Designing a minibinder against a ParE-like toxin

The target is the ParE-like toxin domain of a bacterial type II toxin-antitoxin protein.

Target sequence: MSLRPIASPLFLRKKKKQFPHFQEELDRQVKEIIKSPLSGEPKKGILKGVRVHKFKYKNQLYLLSYEPNFKSGHIYLYTFGTHEGFYEELERYVR

The starting binder has 86 residues: QNELAGLSDAEQEAAFAQFLVSRFHQAVESYERKKREEAKTEEERRELEEEFKQQARMLLRMLGQNGERSEEADEMRREAREIIAQ

Folding the sequences together gives this model.
């Protein structure tokens, strides 16, 4: 059973601003998430259901937040970014 | 590469909004159940309500960024704003 990715408007807009090689890297990482949807670090509290996938690209740590939904058959992709400020960015969407 | 095949940006945005509406309904149900069954002190009830308001703010902001206009999304926006203003 393979989950279909559904990207948020934020994810789509941020991805389009990236260089093509990084866009390809994001695609590879989403494929990794689809193969192992529960591998990302689960979040608690207000972010319950969200998981964070970590990957390195050109010596920089990136985070990708997502939420698998096995009932709908989807993986919802929230956002991605460098490790610095990633959690602050997510929290600001709720503040 | 293949993970995004088959859906346009507009289709993804609409599907993501439907997910947010569903999430909001789940948050409402969870809050009502916990308020009824788990929160025993005034402090616990206040903490639960603050968590619920934070959830509502998050979902409302995500839905607004999506820009989706549907009867369900508009009702969610109105309900979430009422919860936050409480």
């Amino acid at each position: 059973m393979s989950l279909r990715p559904i990207a948020s408007p934020l994810f789509l807009r941020k991805k389009k601003k990236q260089f093509p090689h990084f866009q390809e890297e994001l695609d590879r990482q989403v494929k990794e998430i689809i193969k192992s949807p529960l591998s990302g670090e689960p979040k608690k509290g207000i972010l319950k259901g969200v998981r964070v996938h970590k990957f390195k690209y050109k010596n920089q740590l990136y985070l990708l937040s997502y939420e698998p939904n096995f009932k709908s058959g989807h993986i919802y992709l929230y956002t991605f970014g460098t490790h610095e400020g990633f959690y602050e960015e997510l929290e600001r969407y709720v503040r | 590469q293949n993970e995004l095949a088959g859906l346009s940006d507009a289709e993804q945005e609409a599907a993501f909004a439907q997910f947010l509406v569903s999430r909001f309904h789940q948050a409402v149900e969870s809050y009502e159940r916990k308020k009824r069954e788990e929160a025993k002190t005034e402090e616990e009830r206040r903490e639960l309500e603050e968590e619920f308001k934070q959830q509502a703010r998050m979902l409302l902001r995500m839905l607004g960024q999506n820009g989706e206009r549907s009867e369900e999304a508009d009702e969610m926006r109105r309900e979430a704003r009422e919860i936050i203003a409480q």

The site spans target strands carrying Ile6, Ala7, Glu67, Tyr76 and Tyr78, a helix beginning near Pro9, a loop around Ile46, and the C-terminal stretch around Tyr93. Two binder helices face it. Every structure and outcome here comes from a model's prediction, not from an experiment. Each candidate adds mutations to the best design so far, initially the starting binder, and is compared with it.

1. How does p.Phe16Tyr stack up against the starting binder? Prediction: far behind it. Phe16, on the first helix, nestles among target Ile6, Ala7, Ser8, Tyr76 and Tyr78. Tyrosine touches target Pro9 but loses Ile6, Ala7 and Tyr76, suggesting that its hydroxyl fits poorly in this largely nonpolar patch.

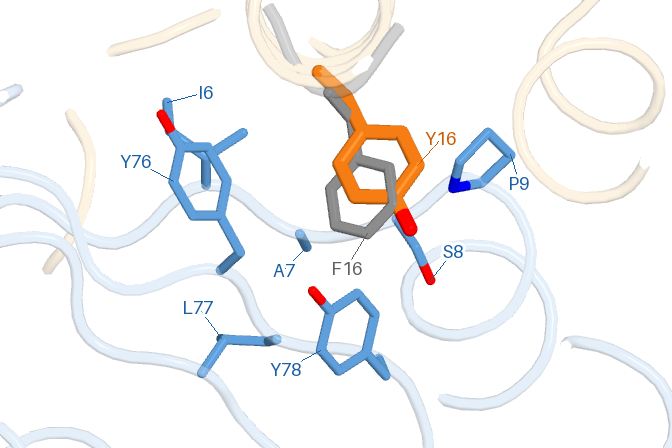
Binder p.Phe16Tyr near target Ile6, Tyr76 and Tyr78, with the old side chain gray, the new one orange and target residues blue. These views use one predicted model apiece and draw its polar contacts as dashes; the text follows the consensus of the predictions, so the two can differ.

2. True or false: p.Phe19Met makes the binder weaker. Prediction: true, it becomes weaker. One helical turn from Phe16, the Phe19 ring lies against target Glu67, Tyr76 and Tyr78. Methionine retains only Tyr76, probably because a slim, flexible chain cannot replace a broad aromatic face.

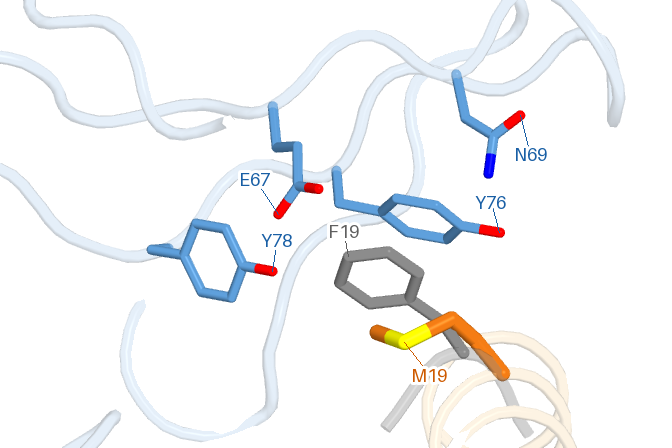
Binder p.Phe19Met beside target Glu67, Tyr76 and Tyr78.

3. What is the expected binding outcome of p.Ala15Leu + p.Gln65Glu? Prediction: probably improved binding. On the first helix, Leu15 keeps alanine's contact with target Ile6 and also reaches His74. On the second, Glu65 gives up glutamine's contact with target Tyr93 and finds no lasting partner in this model. Added nonpolar coverage may help, but neither mutation is tested alone. Both are carried forward.

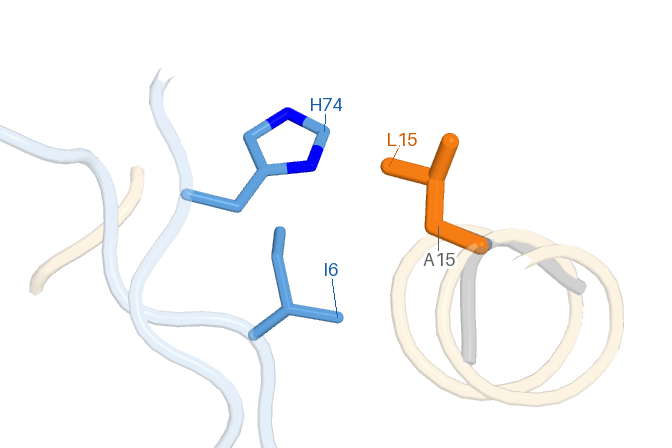
Binder p.Ala15Leu with target Ile6 and His74.

4. Does binding get worse or better with p.Asn66Thr? Prediction: better, most likely. Asn66, on the second helix, has lost touch with target Pro9 in the best design so far. Threonine restores that contact, plausibly through its methyl group. Binder Arg57 and Met58 also gain hydrogen bonds to the target's C-terminal backbone, and Glu51 meets target Ile46. Thr66 is kept.

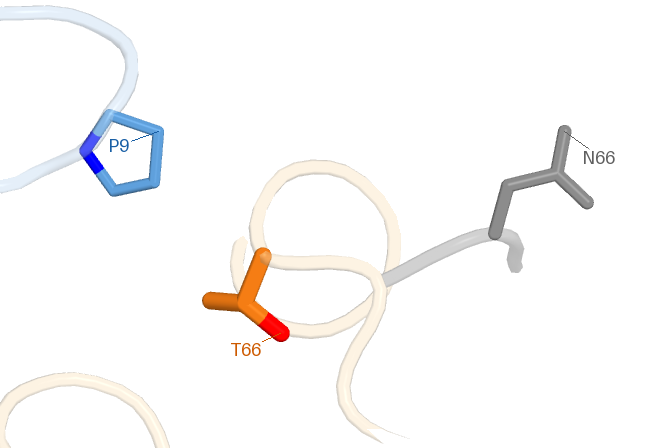
Binder p.Asn66Thr near target Pro9, with the old binder superimposed on the new pose.

5. Does p.Phe19Met + p.Arg57Gln do anything to binding? Prediction: yes, it weakens it greatly. Met19 touches target Tyr76 and Tyr78 but misses Glu67. Arg57, on the second helix, donates hydrogen bonds to the backbone of target Val94 and Arg95, whereas the shorter glutamine holds neither. This loss may compound the cost seen earlier with methionine alone.

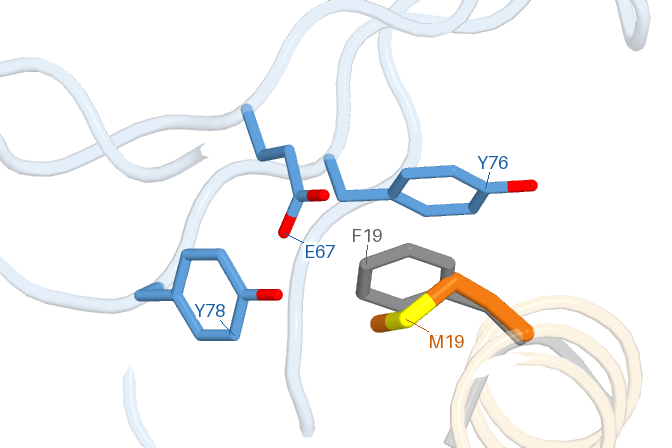
Binder p.Phe19Met against target Glu67, Tyr76 and Tyr78.

6. Does the p.Gln12Trp variant bind more tightly than the best design so far? Prediction: no, binding is weaker. Gln12, on the first helix, hydrogen-bonds to the backbone of target Ala7. Tryptophan spreads over target Pro5, Ile6, Ala7 and Leu12 but forfeits that bond, and the binder's N-terminal loop loses contacts. The extra bulk apparently cannot repay these losses.

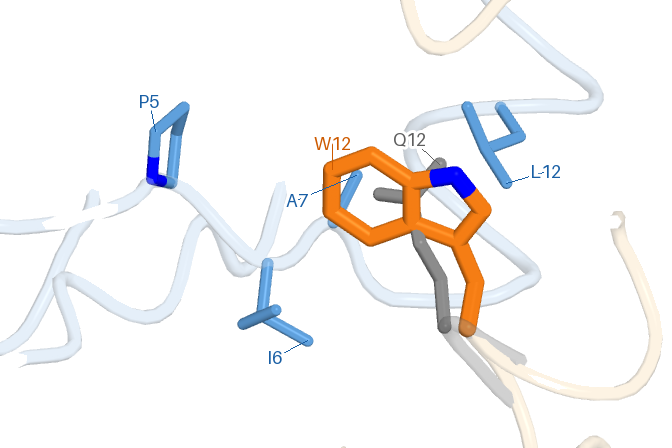
Binder p.Gln12Trp among target Pro5, Ile6, Ala7 and Leu12.

7. How does p.Gln55Asn + p.Glu65Arg compare with the best design so far? Prediction: far behind it in binding. In that design, binder Glu65 now forms a salt bridge with target Arg13 and a hydrogen bond with Tyr93. Arginine replaces these with a positive charge near Arg13, a likely repulsion. Shortening Gln55 also leaves it only grazing target Ile46, so both second-helix mutations may contribute.

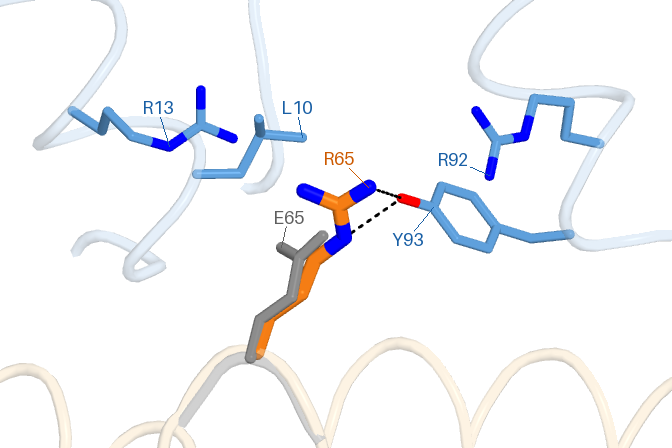
Binder p.Glu65Arg near target Arg13 and Tyr93.

8. True or false: p.Glu65Tyr weakens binding. Prediction: true, and by a wide margin. Tyrosine rests against target Pro9 and Tyr93, but loses the Arg13 salt bridge and the Tyr93 hydrogen bond. Binder Arg57 and Arg61 also shed backbone bonds. Surface contact seems a poor substitute for glutamate's polar pairing.

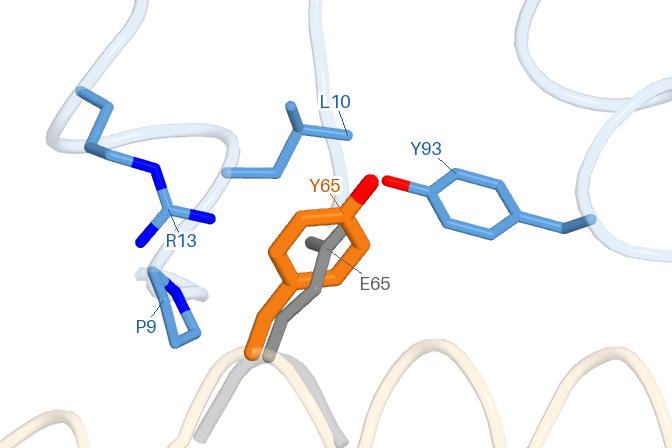
Binder p.Glu65Tyr with target Pro9, Arg13 and Tyr93.

9. What should be expected of p.Ala5Ser + p.Asp9Glu? Prediction: probably improved binding. In the N-terminal loop, Ser5 stays against target Pro5 and adds a backbone hydrogen bond to Arg4. On the first helix, Glu9 preserves aspartate's contact with target Leu12 and salt bridge with Lys16. The new bond or glutamate's longer reach might help, but their effects are not separated. Both are carried forward.

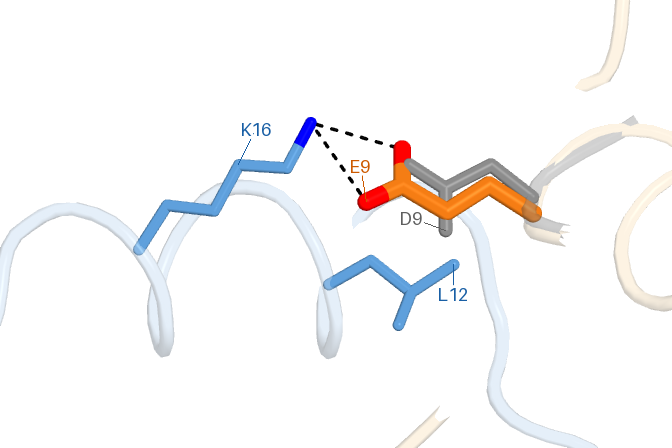
Binder p.Asp9Glu beside target Leu12 and Lys16.

10. Is binding worse or better with p.Glu51Arg? Prediction: most likely neither. Both residues lean against target Ile46 from the second helix. The contact probably uses the side chain's hydrocarbon stem, so reversing the charge matters little. Glu51 stays.

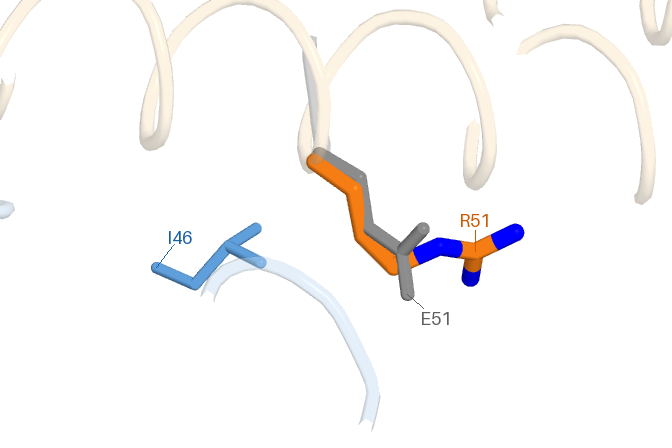
Binder p.Glu51Arg next to target Ile46.

11. Does p.Phe19Tyr + p.Arg61Glu affect binding at all? Prediction: yes, it weakens it sharply. Tyr19 keeps the ring's contacts and adds hydrogen bonds to target Glu67 and Tyr78. Glu61, on the second helix, gains a salt bridge with target Arg92 but loses arginine's bonds to the backbone of Arg92, Tyr93 and Arg95. Glutamate cannot donate to backbone carbonyls, a plausible cause, though tyrosine's own effect is unknown.

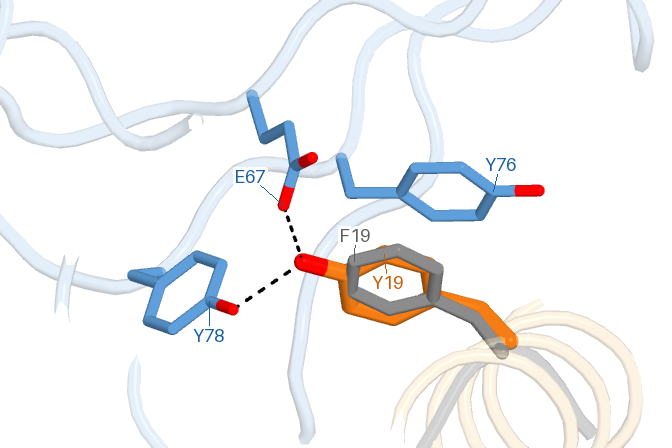
Binder p.Phe19Tyr with target Glu67, Tyr76 and Tyr78.

12. Does p.Ser5Asp + p.Met58Val give a tighter binder? Prediction: no, binding is much weaker. Asp5 touches target Arg4 and Pro5 without serine's backbone bond. Met58 reaches from the second helix to target Leu47, Tyr93 and Val94, while the short, branched valine reaches only Val94. Neighboring binder Arg57 also lets go of the target's tail. Either mutation could be costly.

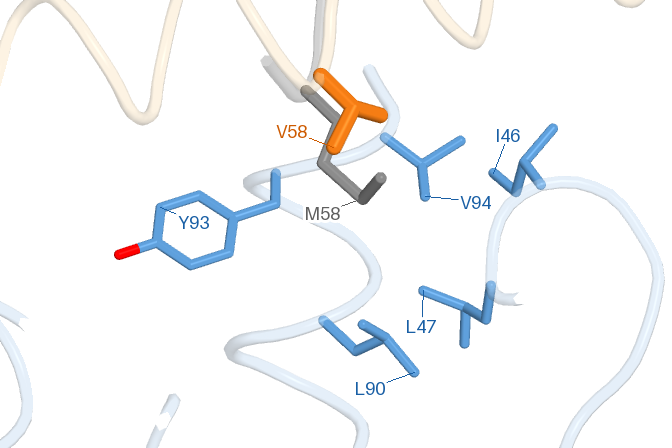
Binder p.Met58Val near target Leu47, Tyr93 and Val94.

13. Where does p.Glu51Asn + p.Arg57Glu stand against the best design so far? Prediction: far behind it. Asn51 no longer reaches target Ile46, and Glu57 loses arginine's bonds to the backbone of target Val94 and Arg95. Binder Met58 and Arg61 lose contacts too. As with Gln57, the hold on the tail appears to loosen, though a second mutation again clouds the cause.

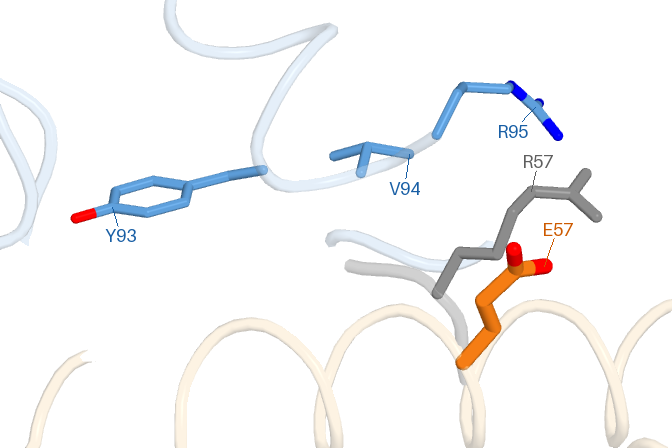
Binder p.Arg57Glu beside target Tyr93, Val94 and Arg95.

14. True or false: p.Phe16Gly + p.Phe19Leu makes a weaker binder. Prediction: true, much weaker. Both rings that cover target Tyr76 and Tyr78 are removed, and glycine may also destabilize the helix. The model cannot place this candidate reliably, so its new contacts are unknown.

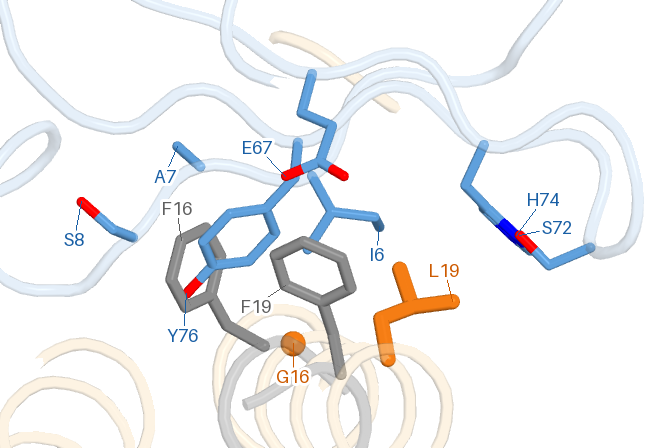
Binder p.Phe16Gly + p.Phe19Leu with target Ile6, Glu67 and Tyr76.

15. What binding outcome is expected from p.Glu13Leu + p.Phe19Val? Prediction: probably greatly diminished binding. Glu13, on the first helix, normally touches target Pro9, and Phe19 covers the target's two strand tyrosines. No trustworthy arrangement emerges for this candidate. Valine's small size is a reasonable suspect, given the methionine result at position 19, but leucine may contribute.

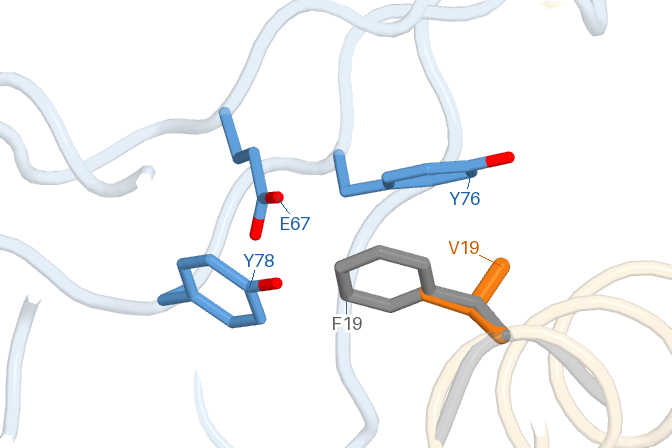
Binder p.Phe19Val with target Glu67, Tyr76 and Tyr78.

16. Does p.Glu13Met make binding worse or better? Prediction: most likely neither. Methionine touches target Pro9 just as glutamate does, suggesting that this contact needs no charge. Glu13 stays.

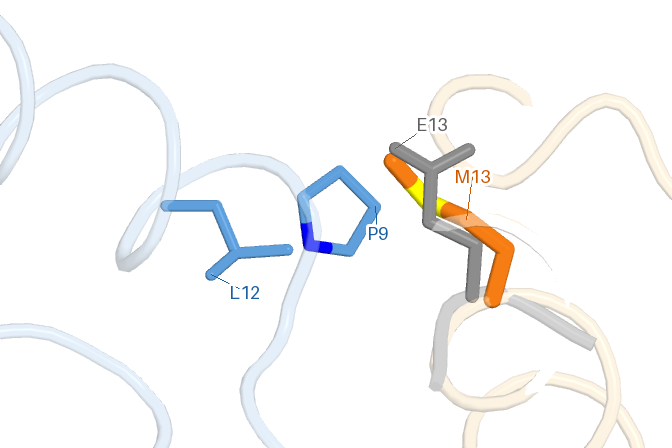
Binder p.Glu13Met near target Pro9 and Leu12.

17. Does p.Glu65Met change binding at all? Prediction: yes, it weakens it considerably. Methionine finds target Leu10 but abandons Arg13 and Tyr93. Together with the tyrosine and arginine candidates, this points to a need for glutamate's charge and hydrogen bonding at position 65.

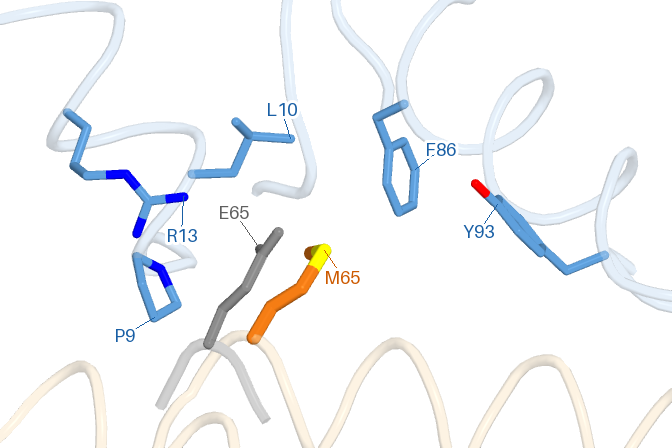
Binder p.Glu65Met among target Leu10, Arg13 and Tyr93.

18. Does the p.Phe16Trp + p.Arg61Trp variant bind more tightly? Prediction: no, binding is weaker. Trp16 keeps phenylalanine's partners, adds target Pro9 and Leu77, and hydrogen-bonds to the Ile6 backbone. Trp61 still touches target Tyr93 but loses arginine's backbone bonds, and binder Met58, Met62 and Glu65 each lose an interaction with Tyr93. These losses may outweigh any benefit of Trp16, which is never tested alone.

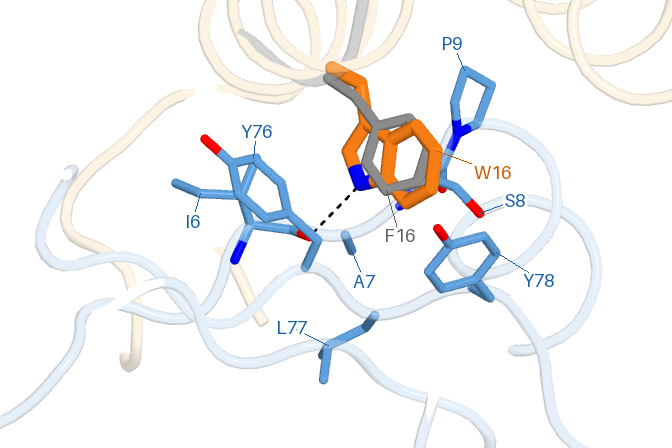
Binder p.Phe16Trp among target Ile6, Pro9, Tyr76, Leu77 and Tyr78.

19. How does p.Ser5Ala + p.Thr66Ala stack up against the best design so far? Prediction: behind it. Ala5 touches target Arg4 but lacks the backbone bond, and binder Gln1 and Leu4 lose contacts. Ala66 falls short of target Pro9. This fits the earlier gain from threonine, although the two effects cannot be separated.

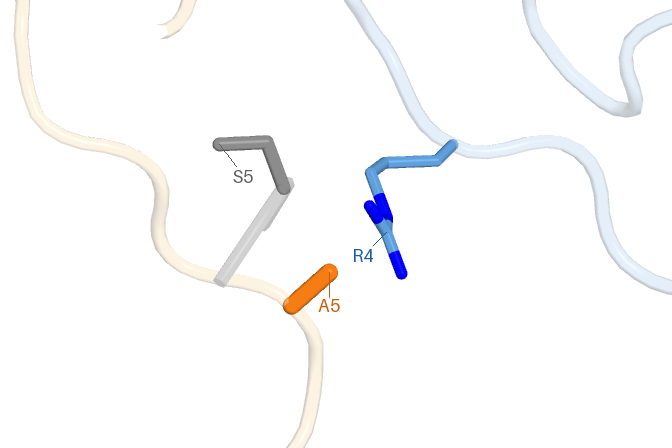
Binder p.Ser5Ala beside target Arg4, with the old binder superimposed on the new pose.

The best design overall is candidate 9, carrying p.Ala5Ser + p.Asp9Glu + p.Ala15Leu + p.Gln65Glu + p.Asn66Thr. It is predicted to bind far better than the starting binder, with a confidently modelled interface.

Final sequence: QNELSGLSEAEQEALFAQFLVSRFHQAVESYERKKREEAKTEEERRELEEEFKQQARMLLRMLGETGERSEEADEMRREAREIIAQ

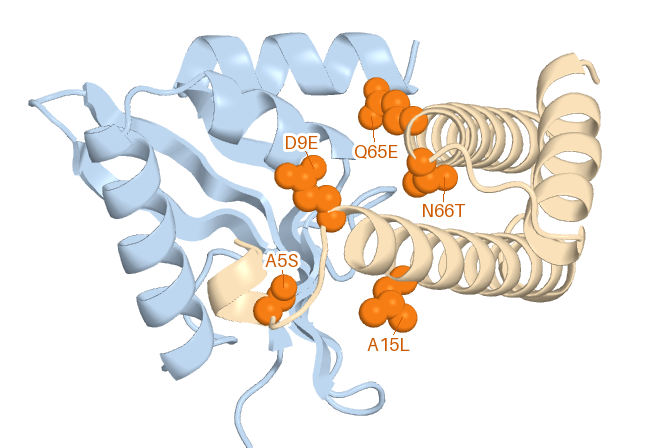
The final complex, with the target pale blue, the binder pale orange and side chains that differ from the start shown as orange spheres.

On the binder's first helix, the predictions favor phenylalanines at 16 and 19 to cover the target strands around Tyr76 and Tyr78, with Gln12 bonding to the target's Ala7 backbone. Leu15, Ser5 and Glu9 belong to favorable pairs of mutations, though their individual worth is unresolved.

On the second helix, they favor Arg57 and Arg61 as hydrogen-bond donors to the target's C-terminal backbone, a long nonpolar Met58 between them, Glu65 facing target Arg13 and Tyr93, and Thr66 against target Pro9. Binder positions 13 and 51 tolerate the other long side chains tested alone.

The predictions argue against tyrosine at binder position 16, smaller nonaromatic residues at 19, and uncharged or positive replacements for Glu65. Above all, they discourage trading hydrogen bonds to the target's backbone for extra bulk or a tempting salt bridge.